# Substitutions in an antibody Fv against an Anaerostipes HTH protein

The starting design is an antibody Fv modelled against an HTH cro/C1-type domain-containing protein from Anaerostipes. All structures and outcomes here come from prediction, and none from experiment.

Target: MRIFLWEIREEQGYSLRNLEKYTGISHMHIYDIERGLVSPTLEEIEKLAGVMRISPYRLFDFRPGIQVNQAN

Starting design: VH: EVQLLESGGGLVQPGGSLRLSCAASGFTFSKILMAWVRQAPGKGLEWVSRINKNGDLIHYADSVKGRFTISRDNSKNTLYLQMNSLRAEDTAVYYCAGGGTYYDGPSGTLYINGLGHWGQGTLVTVSS VL: DIQMTQSPSSLSASVGDRVTITCRASQSVYDYLAWYQQKPGKAPKLLIYKASSLLTGVPSRFSGSGSGTEFSLTISGLQPDDFATYYCQQTVDDVWTFGQGTKVEIK

A model of the two together, with the target as the first chain:
């Protein structure tokens, strides 16, 4: 899964602290999500997209249908 | 080629008003955050204001809040700064600036908040 | 507001020297720190964004490092074209702030 939060947040003009204010997600955790250091929950994606008034589907991309080697 | 051309600078008395314009070309203006940055003679850079691509998210430096209004017209590729209640300390070269971009092959063109595009500036002098 | 403090305010150096400019933020800006070069009578030019990412077309002798509150711009093998004033800027907050600038002069 790829997260586009940094690109979309910068495109829309939101700061990390602005998103923290309206989502309740700490700006440090938002930084970790947008830099790919942690995976967001679906709830977090929903909140972030809601504040920016965009489709949540803009914030991530999955690569379904491509053969993926599993790691156990 | 990206070009930003400021206009509307000049001499104005304290308390007066002036409207700056910035004509943009060579990029998709409606997709890029824009800003005004000023530089007083012999001094450093001071960020004045920024406006997101849609014009609905706007921020000002405390020194100009309530006196200056940033706006944009994406149909005309033009950024504006309305300056009211001008003071001597507003004397500066005013630069129009736009967010930088870079290319990430799989994701295409990406935008950054860093100011990658700059005009040559227009001088505003506030003096009696 | 996040205050950005550069040091030194000025330095003198010779062609070929390695110079380092520092920038300190009053609170963490993560790696959302840009560096600009400005020559007299000209607009600033973006060199580095995200603390260490060189903009396309910027010579590789420029490098940026740091995160959190302390950052450096290094010029390895100073060239005549590099005598200018350099500014750091945080882009993490709603209110953007520049450092006061560092002038690099020929010795």
């Amino acid at each position: 899964m790829r997260i586009f939060l940094w690109e979309i947040r910068e495109e829309q003009g939101y700061s990390l602290r602005n998103l923290e204010k309206y989502t309740g997600i700490s700006h440090m955790h938002i930084y970790d999500i947008e830099r790919g250091l942690v995976s967001p929950t679906l709830e977090e994606i929903e909140k972030l997209a809601g504040v920016m008034r965009i489709s949540p589907y803009r914030l991530f991309d999955f690569r379904p249908g491509i053969q993926v080697n599993q790691a156990n | 080629e990206v070009q930003l051309l400021e206009s509307g600078g000049g001499l104005v008395q304290p308390g007066g008003s002036l409207r700056l314009s910035c004509a943009a070309s060579g990029f998709t203006f409606s997709k890029i955050l824009m800003a005004w940055v000023r530089q007083a003679p012999g001094k450093g850079l001071e960020w004045v204001s920024r406006i997101n691509k849609n014009g609905d998210l706007i921020h000002y430096a405390d020194s100009v809040k309530g006196r200056f209004t940033i706006s944009r017209d994406n149909s005309k590729n033009t950024l504006y700064l309305q300056m009211n209640s001008l003071r001597a300390e507003d004397t500066a070269v005013y630069y129009c600036a736009g967010g930088g971009t870079y290319y990430d092959g799989p994701s295409g063109t990406l935008y950054i908040n860093g100011l990658g595009h700059w005009g040559q500036g227009t001088l505003v002098t506030v003096s009696s | 507001d996040i205050q950005m403090t550069q040091s030194p305010s000025s330095l003198s150096a010779s062609v070929g020297d390695r110079v380092t400019i520092t920038c300190r933020a009053s609170q963490s800006v993560y790696d959302y720190l840009a560096w600009y070069q400005q020559k007299p009578g000209k607009a600033p030019k973006l060199l580095i964004y995200k603390a260490s990412s060189l903009l396309t077309g910027v010579p590789s002798r420029f490098s940026g490092s740091g995160s959190g509150t302390e950052f450096s711009l290094t010029i390895s093998g100073l060239q005549p074209d590099d005598f200018a004033t350099y500014y750091c800027q945080q882009t993490v907050d709603d209110v953007w702030t520049f450092g006061q600038g560092t002038k690099v002069e020929i010795k």

Binder residues carry H: (heavy) or L: (light), target residues have no prefix, and numbering is sequential along each chain.

CDR-L1 sits against the target's helices, with L:Tyr30, L:Asp31 and L:Tyr32 all touching Tyr31. CDR-H2 follows the stretch from Glu11 to Tyr14, where H:Lys53 forms a salt bridge with Glu11. CDR-H3 reaches Arg2 and Trp6, and CDR-L3 meets Ser15. Each round modifies the parent, the best design so far.

## Round 1: H:Pro106Asp/H:Thr109Arg

H:Pro106Asp/H:Thr109Arg scores about level with the parent, which is kept. The proline only grazes Arg2 and the threonine has no lasting contact. Neither new charge finds a steady target partner.

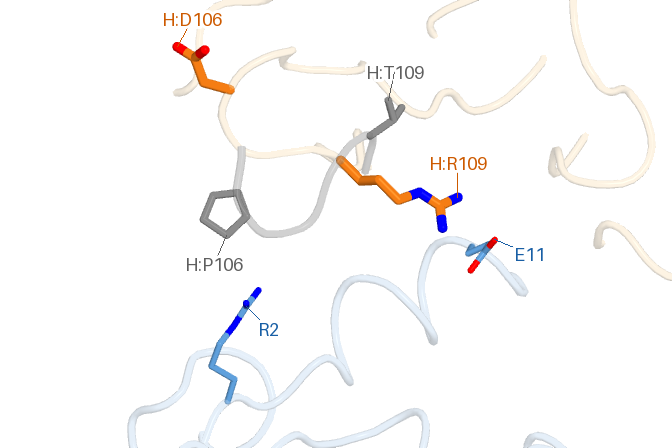
H:Pro106Asp/H:Thr109Arg near Arg2 and Glu11, with old side chains gray, new ones orange and target residues blue. Dashes in these pictures mark polar contacts in a single prediction; some don't hold up in repeat predictions, and the text doesn't count them.

## Round 2: H:Asn113Ser

H:Asn113Ser makes no appreciable predicted difference and is dropped. Serine's hydroxyl turns a marginal contact with Glu10 into a hydrogen bond, perhaps one worth little more than the bond to water it would replace.

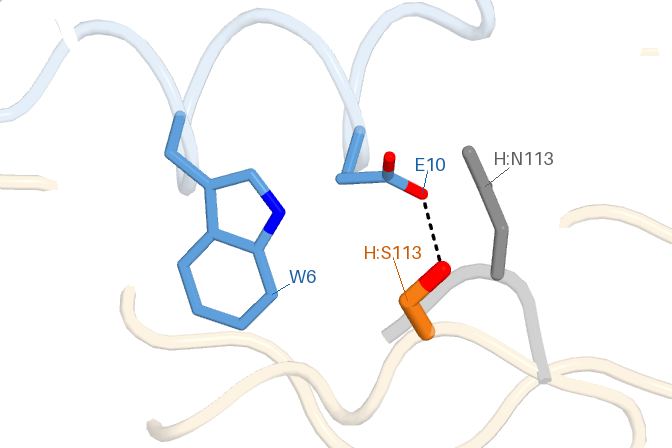
H:Asn113Ser with Trp6 and Glu10.

## Round 3: H:Tyr111Trp

H:Tyr111Trp is predicted to be neutral, so the parent stays. Tyrosine brushes Trp6, whereas the larger indole rests against Trp6 and Glu7. Elsewhere, H:Asn52 gains packing with Gln12 and L:Tyr30 loses it with His27, changes that may offset one another.

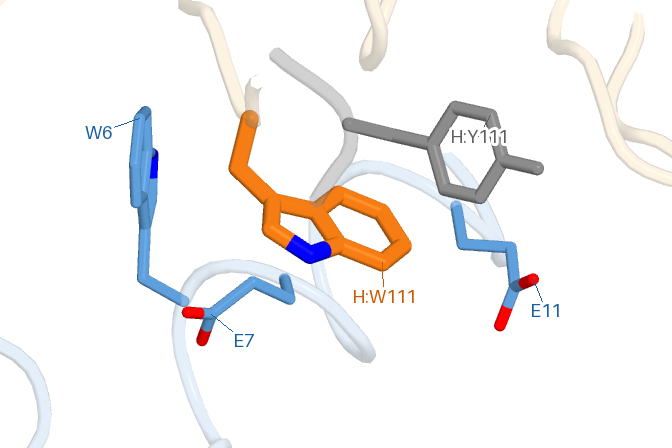
H:Tyr111Trp with Trp6, Glu7 and Glu11, the old binder superimposed on the new pose.

## Round 4: L:Tyr30Gln

L:Tyr30Gln is a large predicted loss and is discarded. The tyrosine nestles against Leu16, His27, Met28 and Tyr31 and hydrogen-bonds to His27. With glutamine, the complex cannot be modelled reliably. A flexible amide probably cannot replace a flat ring on this largely hydrophobic patch.

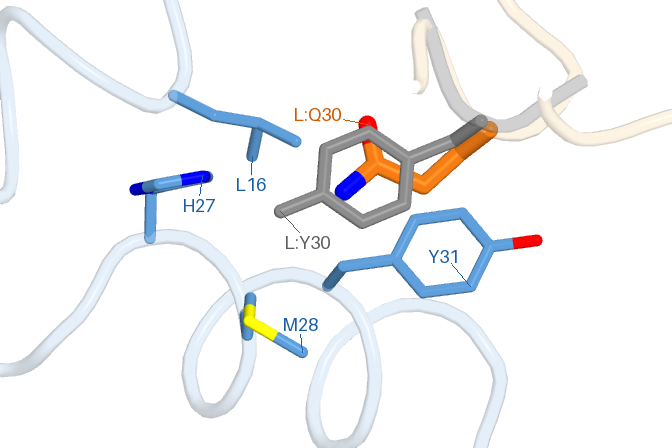
L:Tyr30Gln with Leu16, His27, Met28 and Tyr31.

## Round 5: L:Tyr30Ser/L:Asp31Glu

L:Tyr30Ser/L:Asp31Glu scores far below the parent, which stands. Serine keeps a hydroxyl but lacks the ring. Glutamate lengthens an aspartate that touches and hydrogen-bonds to Tyr31 and pairs with Arg35. No dependable pose emerges. Losing the tyrosine could suffice to explain this, so glutamate's effect is unknown.

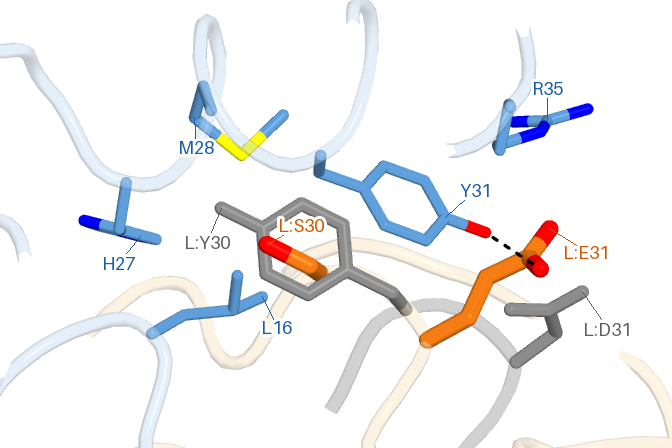
L:Tyr30Ser/L:Asp31Glu with Leu16, His27, Met28, Tyr31 and Arg35.

## Round 6: L:Tyr30Trp

L:Tyr30Trp is predicted to destabilize the complex severely and is set aside. The binder's placement again becomes uncertain. Aromatic character alone seems insufficient: the patch may need tyrosine's particular shape, its hydrogen bond to His27, or both.

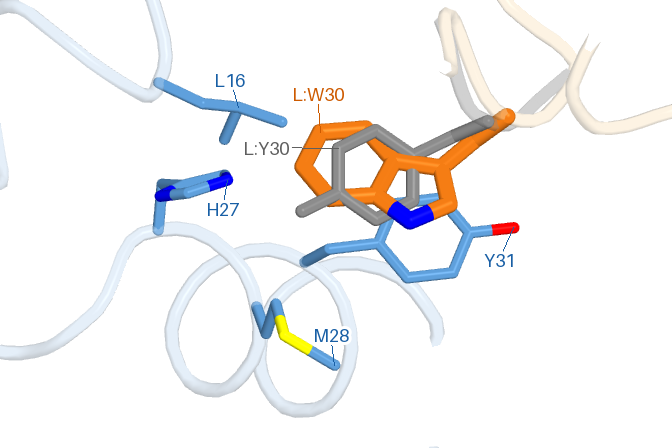
L:Tyr30Trp with Leu16, His27, Met28 and Tyr31.

## Round 7: L:Trp96Arg

L:Trp96Arg is a predicted gain and becomes the parent. This CDR-L3 tryptophan has no persistent target contact, while the long, positive arginine reaches Glu10 and forms a salt bridge. That pairing apparently outweighs any repulsion from nearby Arg9.

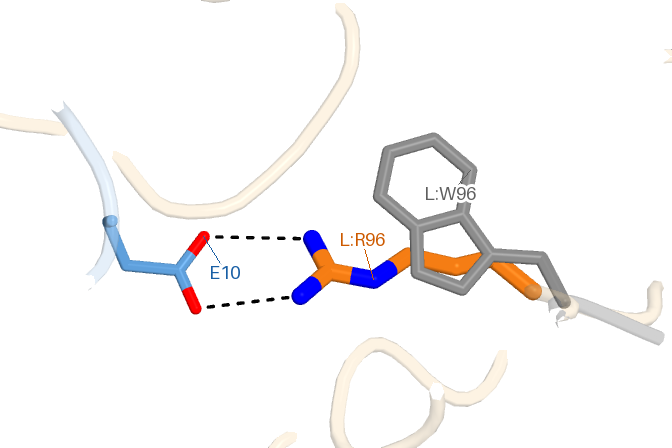
L:Trp96Arg with Glu10.

## Round 8: H:Leu33Val/L:Tyr32Leu

H:Leu33Val/L:Tyr32Leu scores far below the parent and is dropped. H:Leu33 only skims Glu10 and Gly13, but L:Tyr32 lies against Trp6, Leu16 and Tyr31 and hydrogen-bonds to Glu34. The variant has no trustworthy pose. Losing the ring and hydroxyl is the likelier cause, although neither substitution is tested alone.

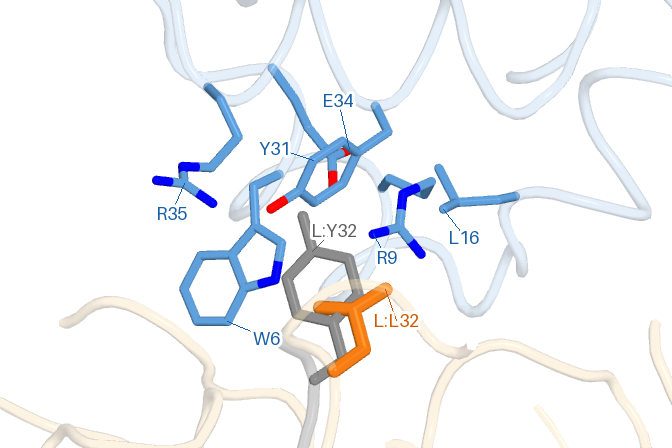
L:Tyr32Leu with Trp6, Arg9, Leu16, Tyr31, Glu34 and Arg35.

## Round 9: H:Tyr111His/H:Ile112Trp

With H:Tyr111His/H:Ile112Trp, predicted stability hardly moves and the parent remains. H:Tyr111 rests on Trp6 and Glu7 in this parent, and histidine gives up those contacts. Tryptophan meanwhile covers Trp6, which isoleucine only grazes. Packing may simply pass from one neighbor to the next.

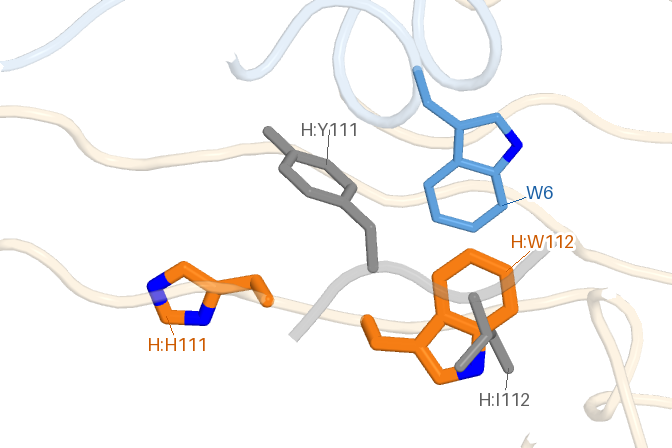
H:Tyr111His/H:Ile112Trp with Trp6, the old binder superimposed on the new pose.

## Round 10: H:Leu33Asn/H:Tyr111Pro

H:Leu33Asn/H:Tyr111Pro is predicted to stabilize the complex, and both substitutions carry forward. Where leucine makes glancing contact, asparagine hydrogen-bonds to the backbone of Glu10 and Glu11. Its amide suits a helix end, where carbonyls are often exposed.

Proline sits against Glu7 and Glu11 instead of Trp6 and Glu7, and may stiffen CDR-H3. H:Asp104 also regains its starting salt bridge with Arg2, while L:Tyr32 leaves Trp6. The credit belongs to the pair.

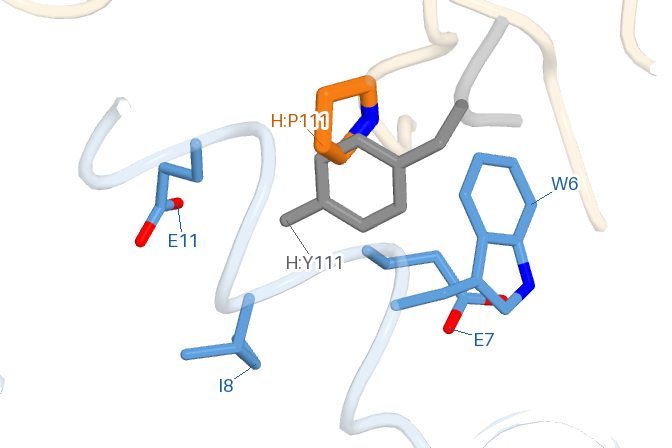
H:Tyr111Pro with Trp6, Glu7, Ile8 and Glu11.

## Round 11: H:Asp56Asn

H:Asp56Asn scores much like the parent and is not retained. Neither side chain engages the target consistently, which probably explains why removing this CDR-H2 charge matters little.

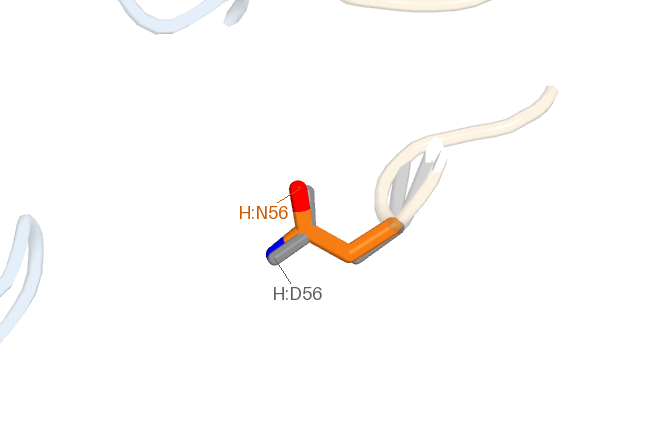
H:Asp56Asn, with no target residue close enough to draw.

## Round 12: H:Tyr102Leu

H:Tyr102Leu brings neither a clear predicted gain nor a loss, leaving the parent in place. The tyrosine now hydrogen-bonds to Glu7, and leucine has no steady contact. New contacts from H:Pro111 and H:Asn113 to Glu10 may compensate, while L:Tyr32 trades Arg35 for Trp6.

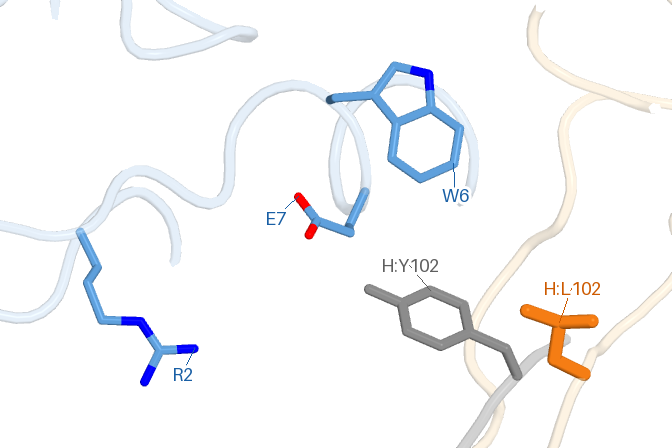
H:Tyr102Leu with Arg2, Trp6 and Glu7.

## Round 13: H:Asn33Leu/H:Leu110Ile

H:Asn33Leu/H:Leu110Ile is a predicted loss and is discarded. Restoring leucine removes the hydrogen bonds to the Glu10 and Glu11 backbone. Isoleucine at H:110 keeps contact with Glu7 but loses Phe4, and the H:Asp104 bridge to Arg2 disappears. This fits a useful role for H:Asn33 without isolating it.

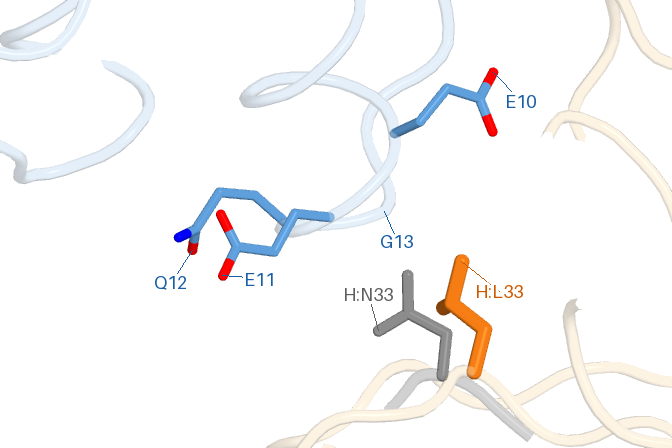
H:Asn33Leu with Glu10, Glu11, Gln12 and Gly13.

## Round 14: L:Lys50Arg

L:Lys50Arg leaves the prediction essentially unchanged, so lysine stays. Both side chains lie against Trp6 and Arg35, and both put positive charge beside Arg35. L:Tyr32 and L:Tyr49 gain packing with Trp6, without evident benefit.

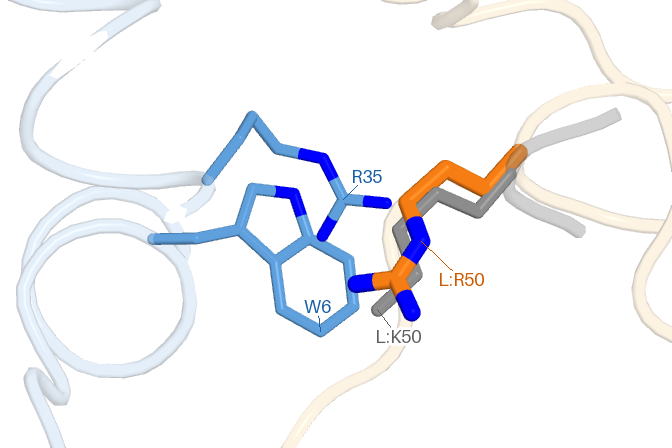
L:Lys50Arg with Trp6 and Arg35.

## Round 15: L:Gln27Met

L:Gln27Met scores on a par with the parent and is dropped. Glutamine's starting hydrogen bond to Arg17 is only a faint contact in this parent, so there seems little to lose when methionine fails to engage the target.

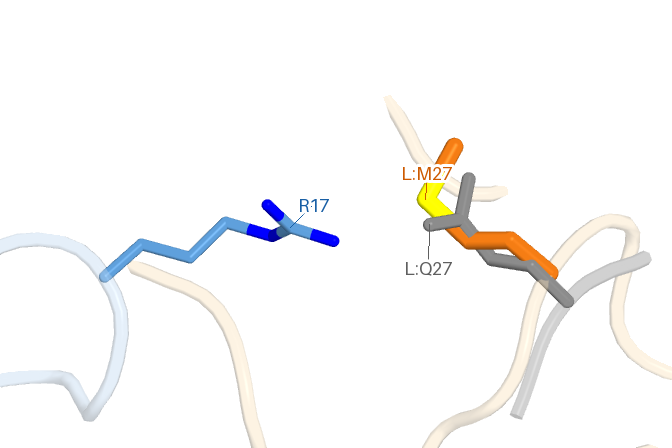
L:Gln27Met with Arg17.

## Round 16: L:Tyr30Asn/L:Tyr49Phe

L:Tyr30Asn/L:Tyr49Phe is predicted to destabilize the complex greatly, and the parent holds. Asparagine keeps contact with Tyr31 but loses Leu16, His27 and Met28. In the heavy chain, H:Lys53 and H:Asn33 let go of Glu11. Framework position L:49 merely brushes Trp6 with either ring, so the earlier rounds point to L:30 as the likely cause.

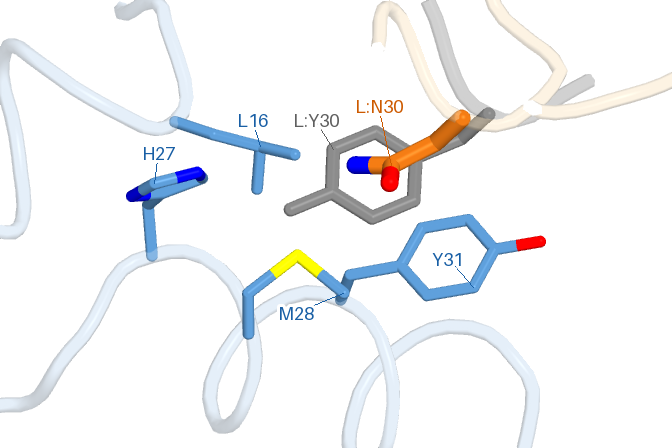
L:Tyr30Asn with Leu16, His27, Met28 and Tyr31.

## Round 17: H:Asn33Arg/H:Arg50Leu

H:Asn33Arg/H:Arg50Leu gives a large predicted loss and is not adopted. Arginine at H:33 leans on Glu10 and forms a salt bridge, but forfeits asparagine's backbone hydrogen bonds. Leucine at H:50 loses the bond to the Gly13 backbone. Another charge at Glu10, already paired with L:Arg96, apparently cannot repay these combined losses.

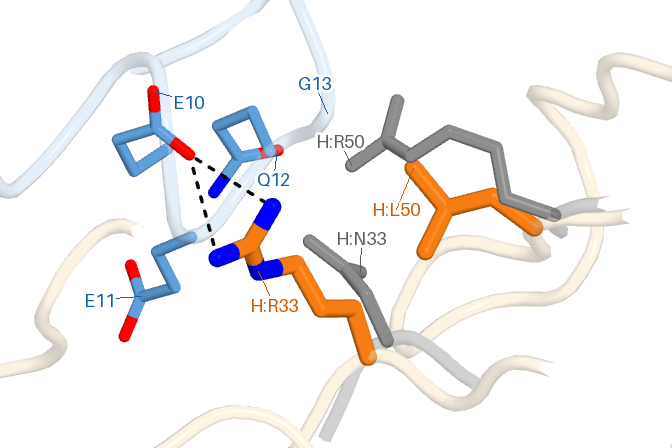
H:Asn33Arg/H:Arg50Leu with Glu10, Glu11, Gln12 and Gly13.

## The resulting design

The best design is the parent from round 10, carrying H:Leu33Asn/H:Tyr111Pro/L:Trp96Arg. It scores far above the start, with a moderately confident predicted interface.

Final design: VH: EVQLLESGGGLVQPGGSLRLSCAASGFTFSKINMAWVRQAPGKGLEWVSRINKNGDLIHYADSVKGRFTISRDNSKNTLYLQMNSLRAEDTAVYYCAGGGTYYDGPSGTLPINGLGHWGQGTLVTVSS VL: DIQMTQSPSSLSASVGDRVTITCRASQSVYDYLAWYQQKPGKAPKLLIYKASSLLTGVPSRFSGSGSGTEFSLTISGLQPDDFATYYCQQTVDDVRTFGQGTKVEIK

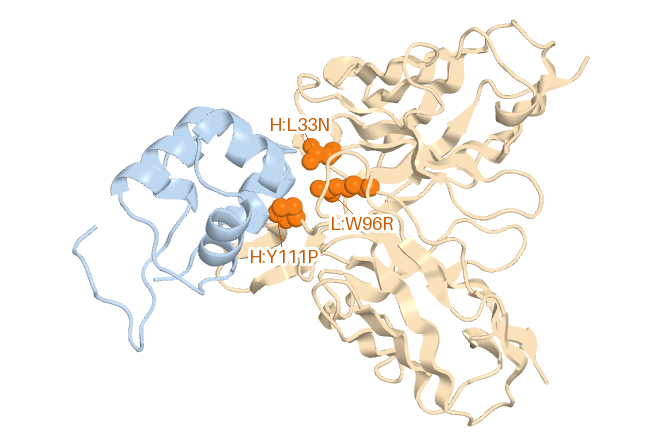
The whole final complex, with the target pale blue, the binder pale orange and side chains that differ from the start as orange spheres.

## What this target wants

The predictions favor tyrosine at L:30, covering Leu16, His27, Met28 and Tyr31 and hydrogen-bonding to His27. Every variant that replaces it fares far worse, even with tryptophan. Beside it, the best model keeps an acid at L:31 for Arg35 and a tyrosine at L:32 for Tyr31 and Glu34, though neither is tested alone.

Along Glu10 to Gly13, they favor positive side chains for the acids and hydrogen-bond donors for the backbone. L:Arg96 pairs with Glu10 and is the only individually demonstrated predicted gain. H:Lys53 meets Glu11, while H:Asn33, H:Asn52 and H:Arg50 bond to the backbone. Asparagine at H:33 is favored together with proline at H:111, which lies against Glu7 and Glu11.

The modelled results argue against removing the CDR-L1 tyrosines or giving up backbone hydrogen bonds for a further salt bridge. Extra bulk around Trp6 and substitutions at loosely engaged positions such as H:56, H:106, H:109 and L:27 bring no clear predicted benefit.